# Mutating a minibinder against a four-helix bundle copper-binding protein from Fulvivirga

Target sequence: MEKSELLFTINETVSASEALATLSSNQCKYMDCLGDTIDCADAGMMLIMKLSDNKIPRTMIKQFSQICTDLAKKCDKYEGSEVNNTKNLCLKSVSACKLYLEEEIHPDHYFLSPLSSTPLMTA

Starting binder: RRRERRRRILRRLRRYARRLLDQARVAVQEGDNELAKELLREAREDLKTLPDKVAVLSPGMPPEEVQAIVDEARAAVDELYDALEAQ

A model of the two together, with the target as the first chain:
């Protein structure tokens, strides 16, 4: 995963989370998500700034991914275009974070990656 | 809707800037003024680059409004840093 692709994915997710937070407050909808949308936007902003400065904050990436996972679960309880959009972007960010962390240089990664001989399609 | 998106982004930028300052304030509360000064120096650098990063990631944001947030936050950072230097 290219760093620029990760940055724009996080930014999309942050933007959707903020839009959902605003909608939820103004229309008294999706209230179980409200705190998580704010947490997601704030954590995403911090991560964007670190990644833009060419830092690789592994703990922060994992924390943001977990916040996105939790928000997506809460969004899944509702129906609506805004909550579905936020859910989908949260899941996209989780996948992007996972791919980015897996592509970091690791001295022993060749010994730890037998995937070319074992398909994972059953998962 | 464009005006709503702009307001949401500006609010997030204000929260971000406040968080940078608050991290240093926590260090002061814990008695670690050297960490607080380090965090304030990092906040200055983050604020210096914020308008360029916003221009890339959120095109169409008025640069004067982003700069106003940066200027206000920078003033607060400088005030705390100077207070710690005077001790």
């Amino acid at each position: 995963m290219e760093k620029s692709e990760l940055l724009f994915t996080i930014n999309e997710t942050v933007s959707a989370s903020e839009a959902l937070a605003t909608l939820s407050s103004n229309q008294c909808k999706y209230m179980d998500c409200l705190g998580d949308t704010i947490d997601c936007a704030d954590a995403g902003m911090m991560l964007i700034m670190k990644l833009s400065d060419n830092k690789i904050p592994r703990t922060m990436i994992k924390q943001f991914s977990q916040i996105c996972t939790d928000l997506a679960k809460k969004c899944d309880k509702y129906e609506g275009s805004e909550v579905n959009n936020t859910k989908n972007l949260c899941l996209k960010s989780v996948s992007a974070c996972k791919l980015y962390l897996e592509e970091e240089i690791h001295p022993d990664h060749y010994f730890l990656s037998p995937l070319s001989s074992t398909p994972l399609m059953t998962a | 809707r464009r005006r709503e998106r702009r307001r949401r982004i500006l609010r997030r930028l204000r929260r971000y800037a406040r968080r940078l300052l608050d991290q240093a304030r926590v260090a002061v509360q814990e008695g670690d003024n050297e960490l607080a000064k380090e965090l304030l120096r990092e906040a200055r650098e983050d604020l210096k680059t914020l308008p360029d990063k916003v221009a890339v990631l959120s095109p169409g944001m008025p640069p004067e409004e982003v700069q106003a947030i940066v200027d206000e936050a920078r003033a607060a950072v400088d005030e705390l840093y100077d207070a710690l230097e005077a001790q």

All structures and binding outcomes here are computed predictions, not laboratory measurements.

## L13I and R19Q

Computed for L13I with R19Q: weaker binding than the template, meaning the best binder so far. In the binder's first helix, Leu13 rests against target Met45 and Arg19 against target Met46. Ile13 makes no lasting contact, while Gln19 instead hydrogen-bonds to target Asp42. The new bond apparently does not repay the lost methionine packing.

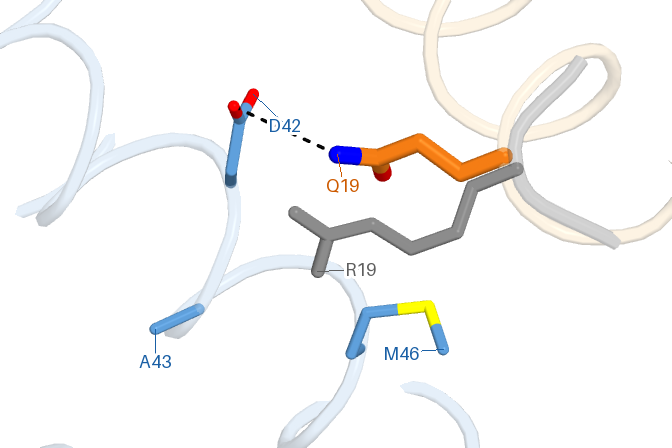
R19Q near target Asp42, Ala43 and Met46, with the old side chain gray, the new one orange and target residues blue. Here and below, any dashes link polar atoms that lie close in one sampled model; a bond that most other predictions lack is treated as absent in the text.

## R19I and L50F

This variant should, by prediction, bind far less tightly than the template, and it cannot be placed reliably on the target. Binder Arg19 covers target Met46, and Leu50, in the second helix, meets target Met49. Isoleucine may lack the reach, or phenylalanine may be too bulky.

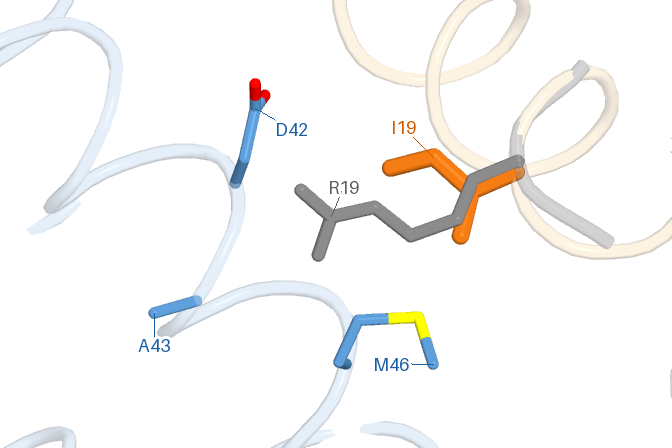
R19I laid onto the template's pose, near target Asp42, Ala43 and Met46.

## R15N and L57M

Much weaker binding is expected for this variant, whose position on the target is uncertain. Binder Arg15 forms a salt bridge with target Asp42, which short, neutral asparagine cannot reproduce. Binder Leu57 lies against target Phe8 and Asn11, where a more flexible methionine might fit less snugly.

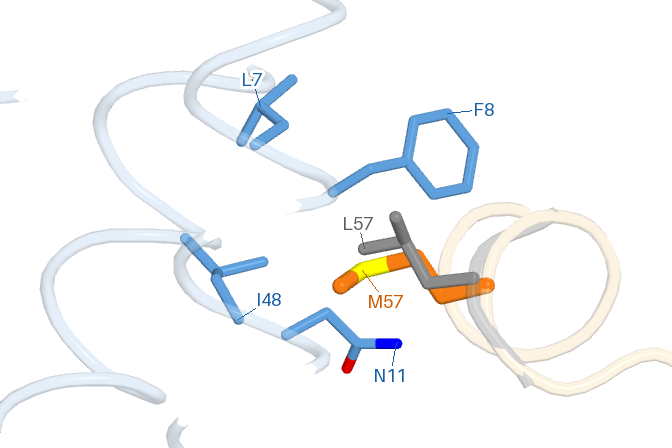
L57M laid onto the template's pose, near target Leu7, Phe8, Asn11 and Ile48.

## R12W and L13I

The predicted outcome is a large loss of affinity, with no dependable binding geometry. Binder Arg12 uses both parts of its side chain, packing against target Val14 and Met45 and pairing its charge with target Glu18. Tryptophan offers surface but no charge, and Ile13 may again give up target Met45.

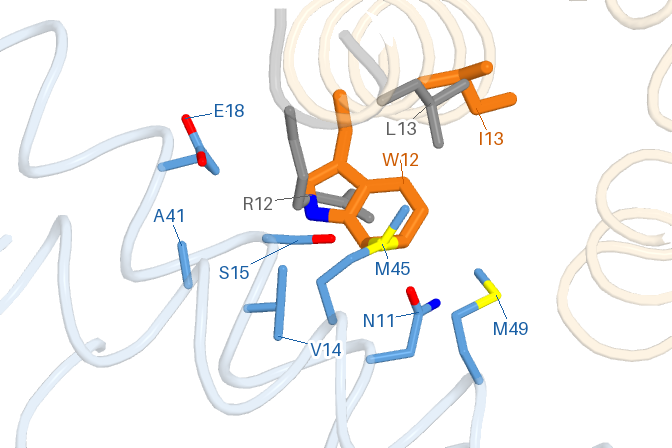
R12W and L13I near target Val14, Glu18 and Met45.

## R19F, L50K and K53N

Computed for these mutations: far weaker binding, and no trustworthy complex. Lys50 puts a charge where the binder's leucine meets target Met49, and Asn53 cannot keep the lysine's salt bridge to target Asp53. Phe19 replaces a flexible neighbor of target Met46 with a rigid ring. Any of these could be responsible.

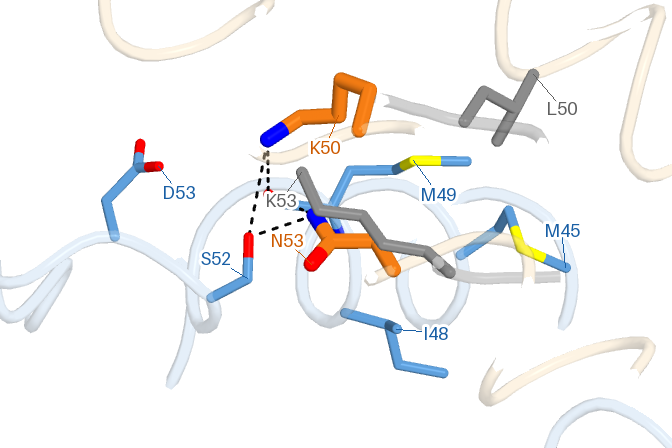
K53N and L50K near target Met49, Ser52 and Asp53.

## Y16F and L57V

The variant is predicted to bind much less tightly than the template, and its placement is unresolved. Binder Tyr16 lies across target Met45, Met46 and Met49, whose sulfur-containing side chains suit an aromatic ring. Phenylalanine removes only the hydroxyl, while Val57 shortens the binder's reach toward target Phe8. Even conservative mutations can be costly together.

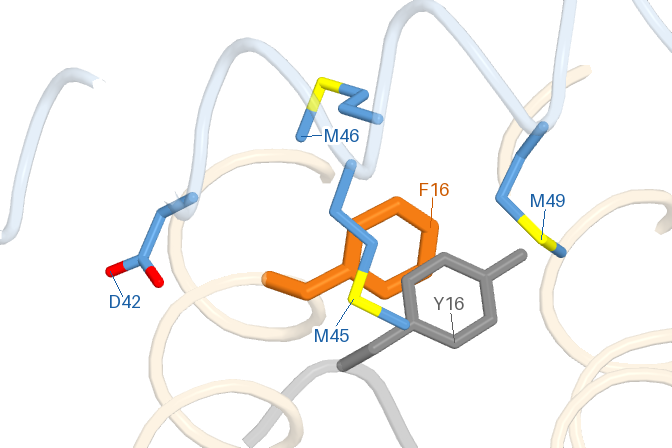
Y16F near target Asp42, Met45, Met46 and Met49.

## L13I, R19M and L57Q

This variant is expected to show far weaker binding, without a settled orientation. Ile13 and Met19 alter the binder's packing against target Met45 and Met46. Gln57 brings a polar amide toward target Phe8, plausibly a poor substitute for leucine.

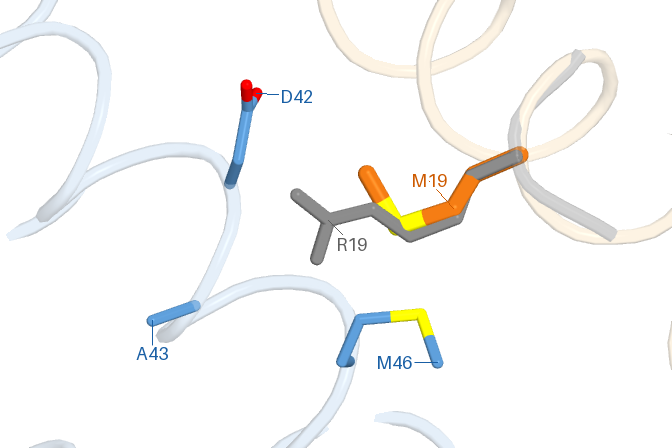
R19M laid onto the template's pose, near target Asp42, Ala43 and Met46.

## T49K and K53H

The predicted outcome is a gain of affinity. In the binder's second helix, Thr49 only grazes the target, whereas Lys49 reaches target Asp53 and takes over the salt bridge from Lys53. His53 keeps the packing against target Met49 and Ser52 and adds a hydrogen bond to that serine.

Binder Asp46 also gains a salt bridge to target Lys50, and binder Leu57 now meets target Ile48. The pair seems to divide the work usefully, and both mutations enter the template.

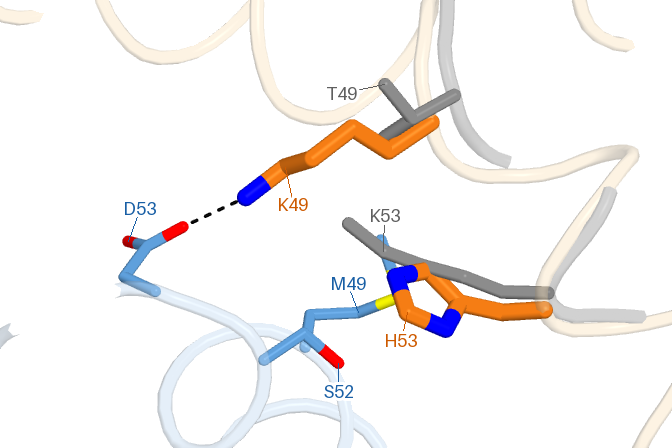
K53H and T49K near target Met49, Ser52 and Asp53.

## R15N and D46L

Computed for R15N with D46L: much weaker binding, with no reliable pose. Binder Arg15 now bridges target Glu18 and Asp42, and binder Asp46 pairs with target Lys50. Leu46 would remove an unfavorable approach to target Asp53, but sacrificing the salt bridges probably outweighs that relief.

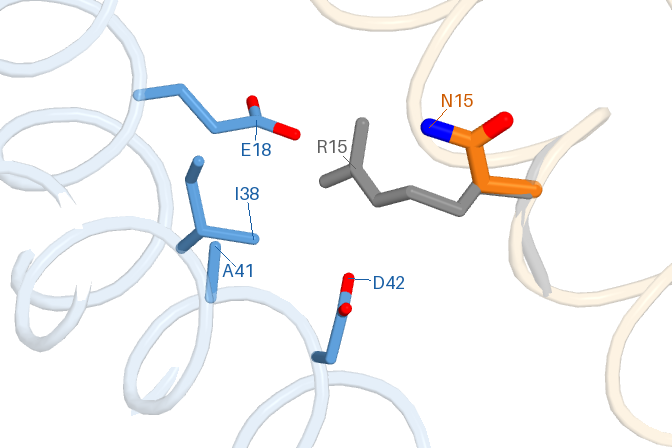
R15N laid onto the template's pose, near target Glu18, Ile38, Ala41 and Asp42.

## R5E, V28A and S58N

This variant should bind more tightly than the template, according to the prediction. In a binder loop, Ser58 hardly reaches target Asn11, while the longer Asn58 hydrogen-bonds to it. Binder Arg12 also gains hydrogen bonds to target Asn11 and Ser15.

Binder positions 5 and 28, in the first helix, make no sustained contact before or after. The polar network is a plausible explanation, though no mutation is tested alone, and all three are carried forward.

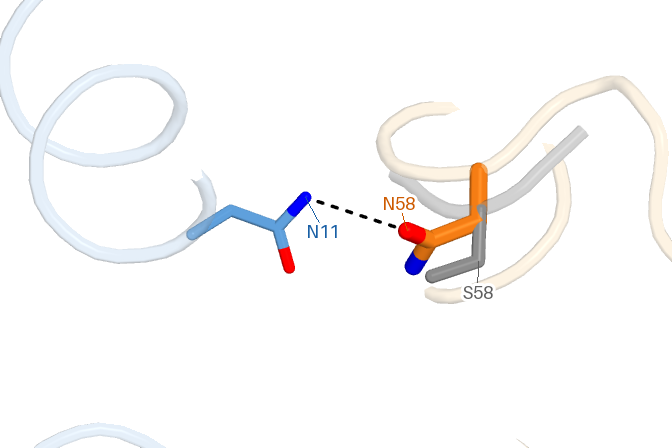
S58N beside target Asn11.

## L20Y and D46W

Far weaker binding is expected here, and the model cannot seat the binder with confidence. Binder Leu20 contacts target Met46, and binder Asp46 holds the salt bridge to target Lys50. Large rings may crowd this region, and tryptophan cannot supply the negative charge.

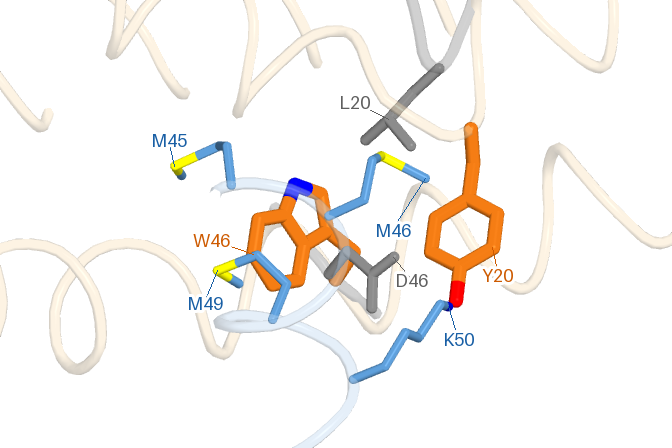
D46W and L20Y laid onto the template's pose, near target Met45, Met46, Met49 and Lys50.

## R8M, R15Q and L50I

The prediction is a large loss of affinity, with the arrangement of the complex left uncertain. Binder Arg8 lies along target Glu18 and Ala19, and Arg15 bridges target Glu18 and Asp42. Neutralizing both probably weakens attraction to this acidic patch, while Ile50 changes the shape presented to target Met49.

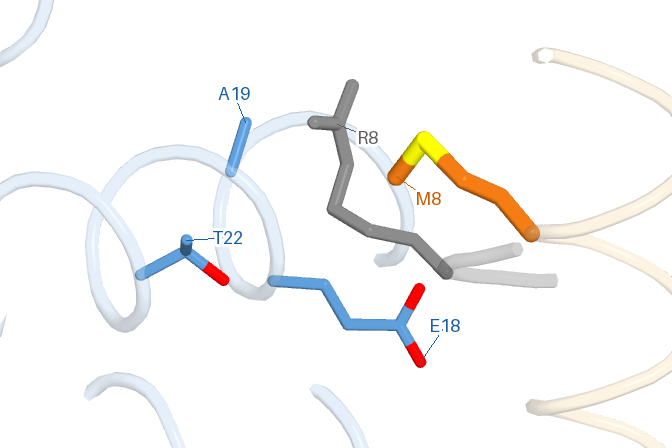
R8M near target Glu18, Ala19 and Thr22.

## Q23R and V56T

Computed for Q23R with V56T: essentially unaltered binding. Binder position 23 only brushes target Met46 with either side chain, and Thr56 loses the valine's marginal contact with target Phe8. Binder His53 also loses its hydrogen bond to target Ser52. These peripheral contacts seem to matter little, and the template stays unchanged.

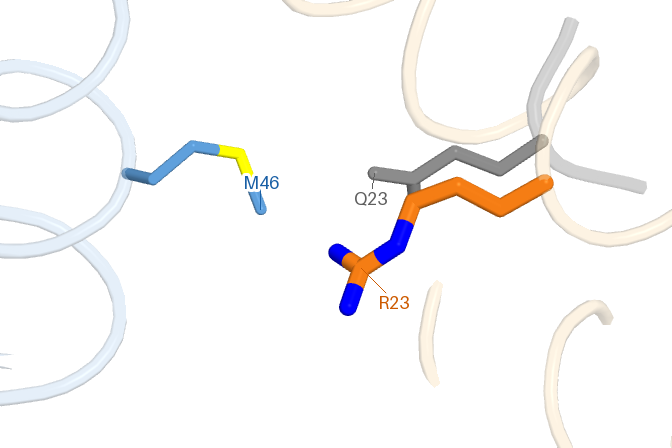
Q23R beside target Met46.

## R12Y, L13N and V56D

This variant is predicted to bind far less tightly, and no credible pose emerges. Tyrosine cannot keep binder Arg12's salt bridge to target Glu18 and is unlikely to match its hydrogen bonds to target Asn11 and Ser15. Asn13 and Asp56 also put polar groups near nonpolar target Met45 and Phe8.

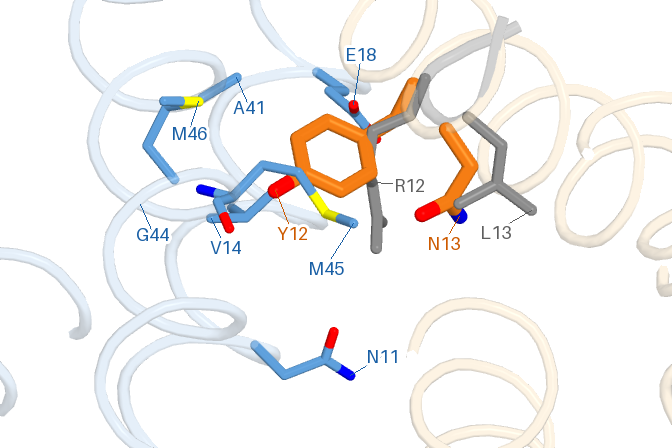
R12Y and L13N laid onto the template's pose, near target Asn11, Val14, Glu18 and Met45.

## V70A and L80F

Stronger binding than the template is expected, and both mutations are kept. They sit in the binder's third helix, without lasting target contact before or after. Binder Lys49 packs more closely against target Asp53, while binder His53 loses its hydrogen bond to target Ser52. These contacts do not explain the gain, which might reflect packing within the binder.

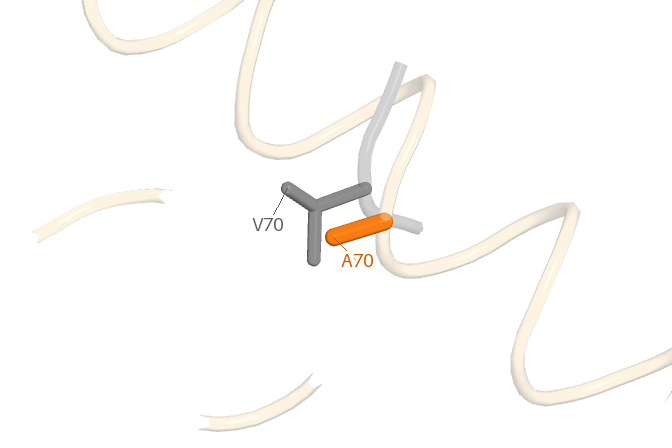
V70A, with no target residue close enough to be drawn.

## Y16M, H53Y and L57Y

The predicted outcome is a large loss of affinity. Binder Met16 still meets the target's methionines, but Tyr53 leaves target Ser52 for Met45 and Ile48 while staying on Met49. Tyr57 loses target Phe8 and the backbone hydrogen bond to target Asn11.

Some packing appears elsewhere, but binder Arg12 loses its polar bonds to target Asn11, Ser15 and Glu18. The larger rings may shift the binder enough to break that network.

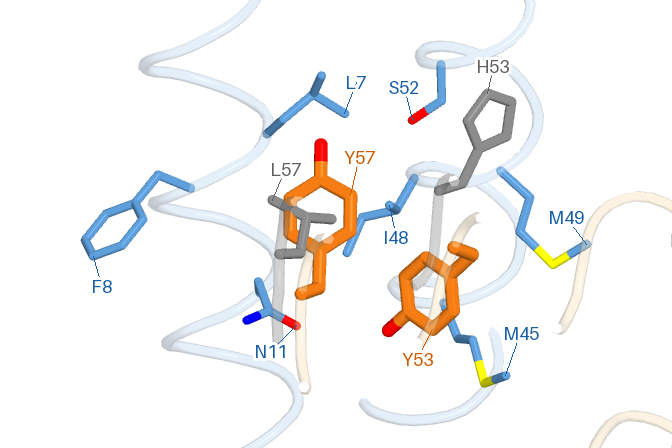
L57Y and H53Y near target Phe8, Asn11, Ile48, Met49 and Ser52.

## L20I and L50V

Computed for L20I with L50V: far weaker binding. Binder Ile20 and Val50 still touch target Met46 and Met49, respectively. However, binder Leu13 and Arg19 lose their methionine packing, and Arg12 loses its hydrogen bond to target Asn11. Branching close to the backbone may disturb how the helices sit, even though the local contacts survive.

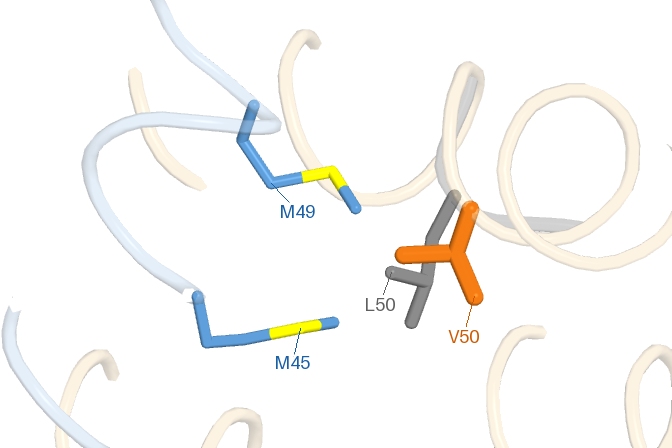
L50V near target Met45 and Met49.

## What the predictions favor

The best design carries R5E, V28A, T49K, K53H, S58N, V70A and L80F. It is predicted to bind far better than the starting binder, with a confidently modelled interface.

Final binder: RRREERRRILRRLRRYARRLLDQARVAAQEGDNELAKELLREAREDLKKLPDHVAVLNPGMPPEEVQAIADEARAAVDEFYDALEAQ

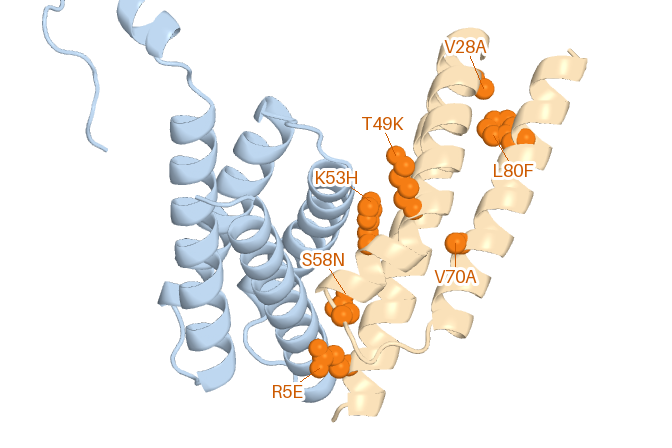
The final complex, with the target pale blue, the binder pale orange and side chains that differ from the start as orange spheres.

The predictions favor covering target Met45, Met46 and Met49 with binder Tyr16, leucines at 13, 20 and 50, and His53. Binder Leu57 fills the neighboring patch of target Leu7, Phe8 and Ile48.

Around this nonpolar surface, they favor complementary charges and hydrogen bonds. Binder arginines at 8, 12, 15 and 19 line the region of target Glu18 and Asp42. Binder Lys49 pairs with target Asp53, and binder Asp46 with target Lys50. Binder Asn58, Arg12 and the Leu57 backbone all hydrogen-bond to target Asn11.

Variants that remove those arginines, put bulky rings at binder position 46, or reshape the interface leucines all fare worse in prediction. Because mutations come in groups, these are warnings about combinations rather than proof against each substitution. The predicted gains come with polar changes at the rim and changes away from the interface, leaving the central tyrosine, leucines and arginines intact.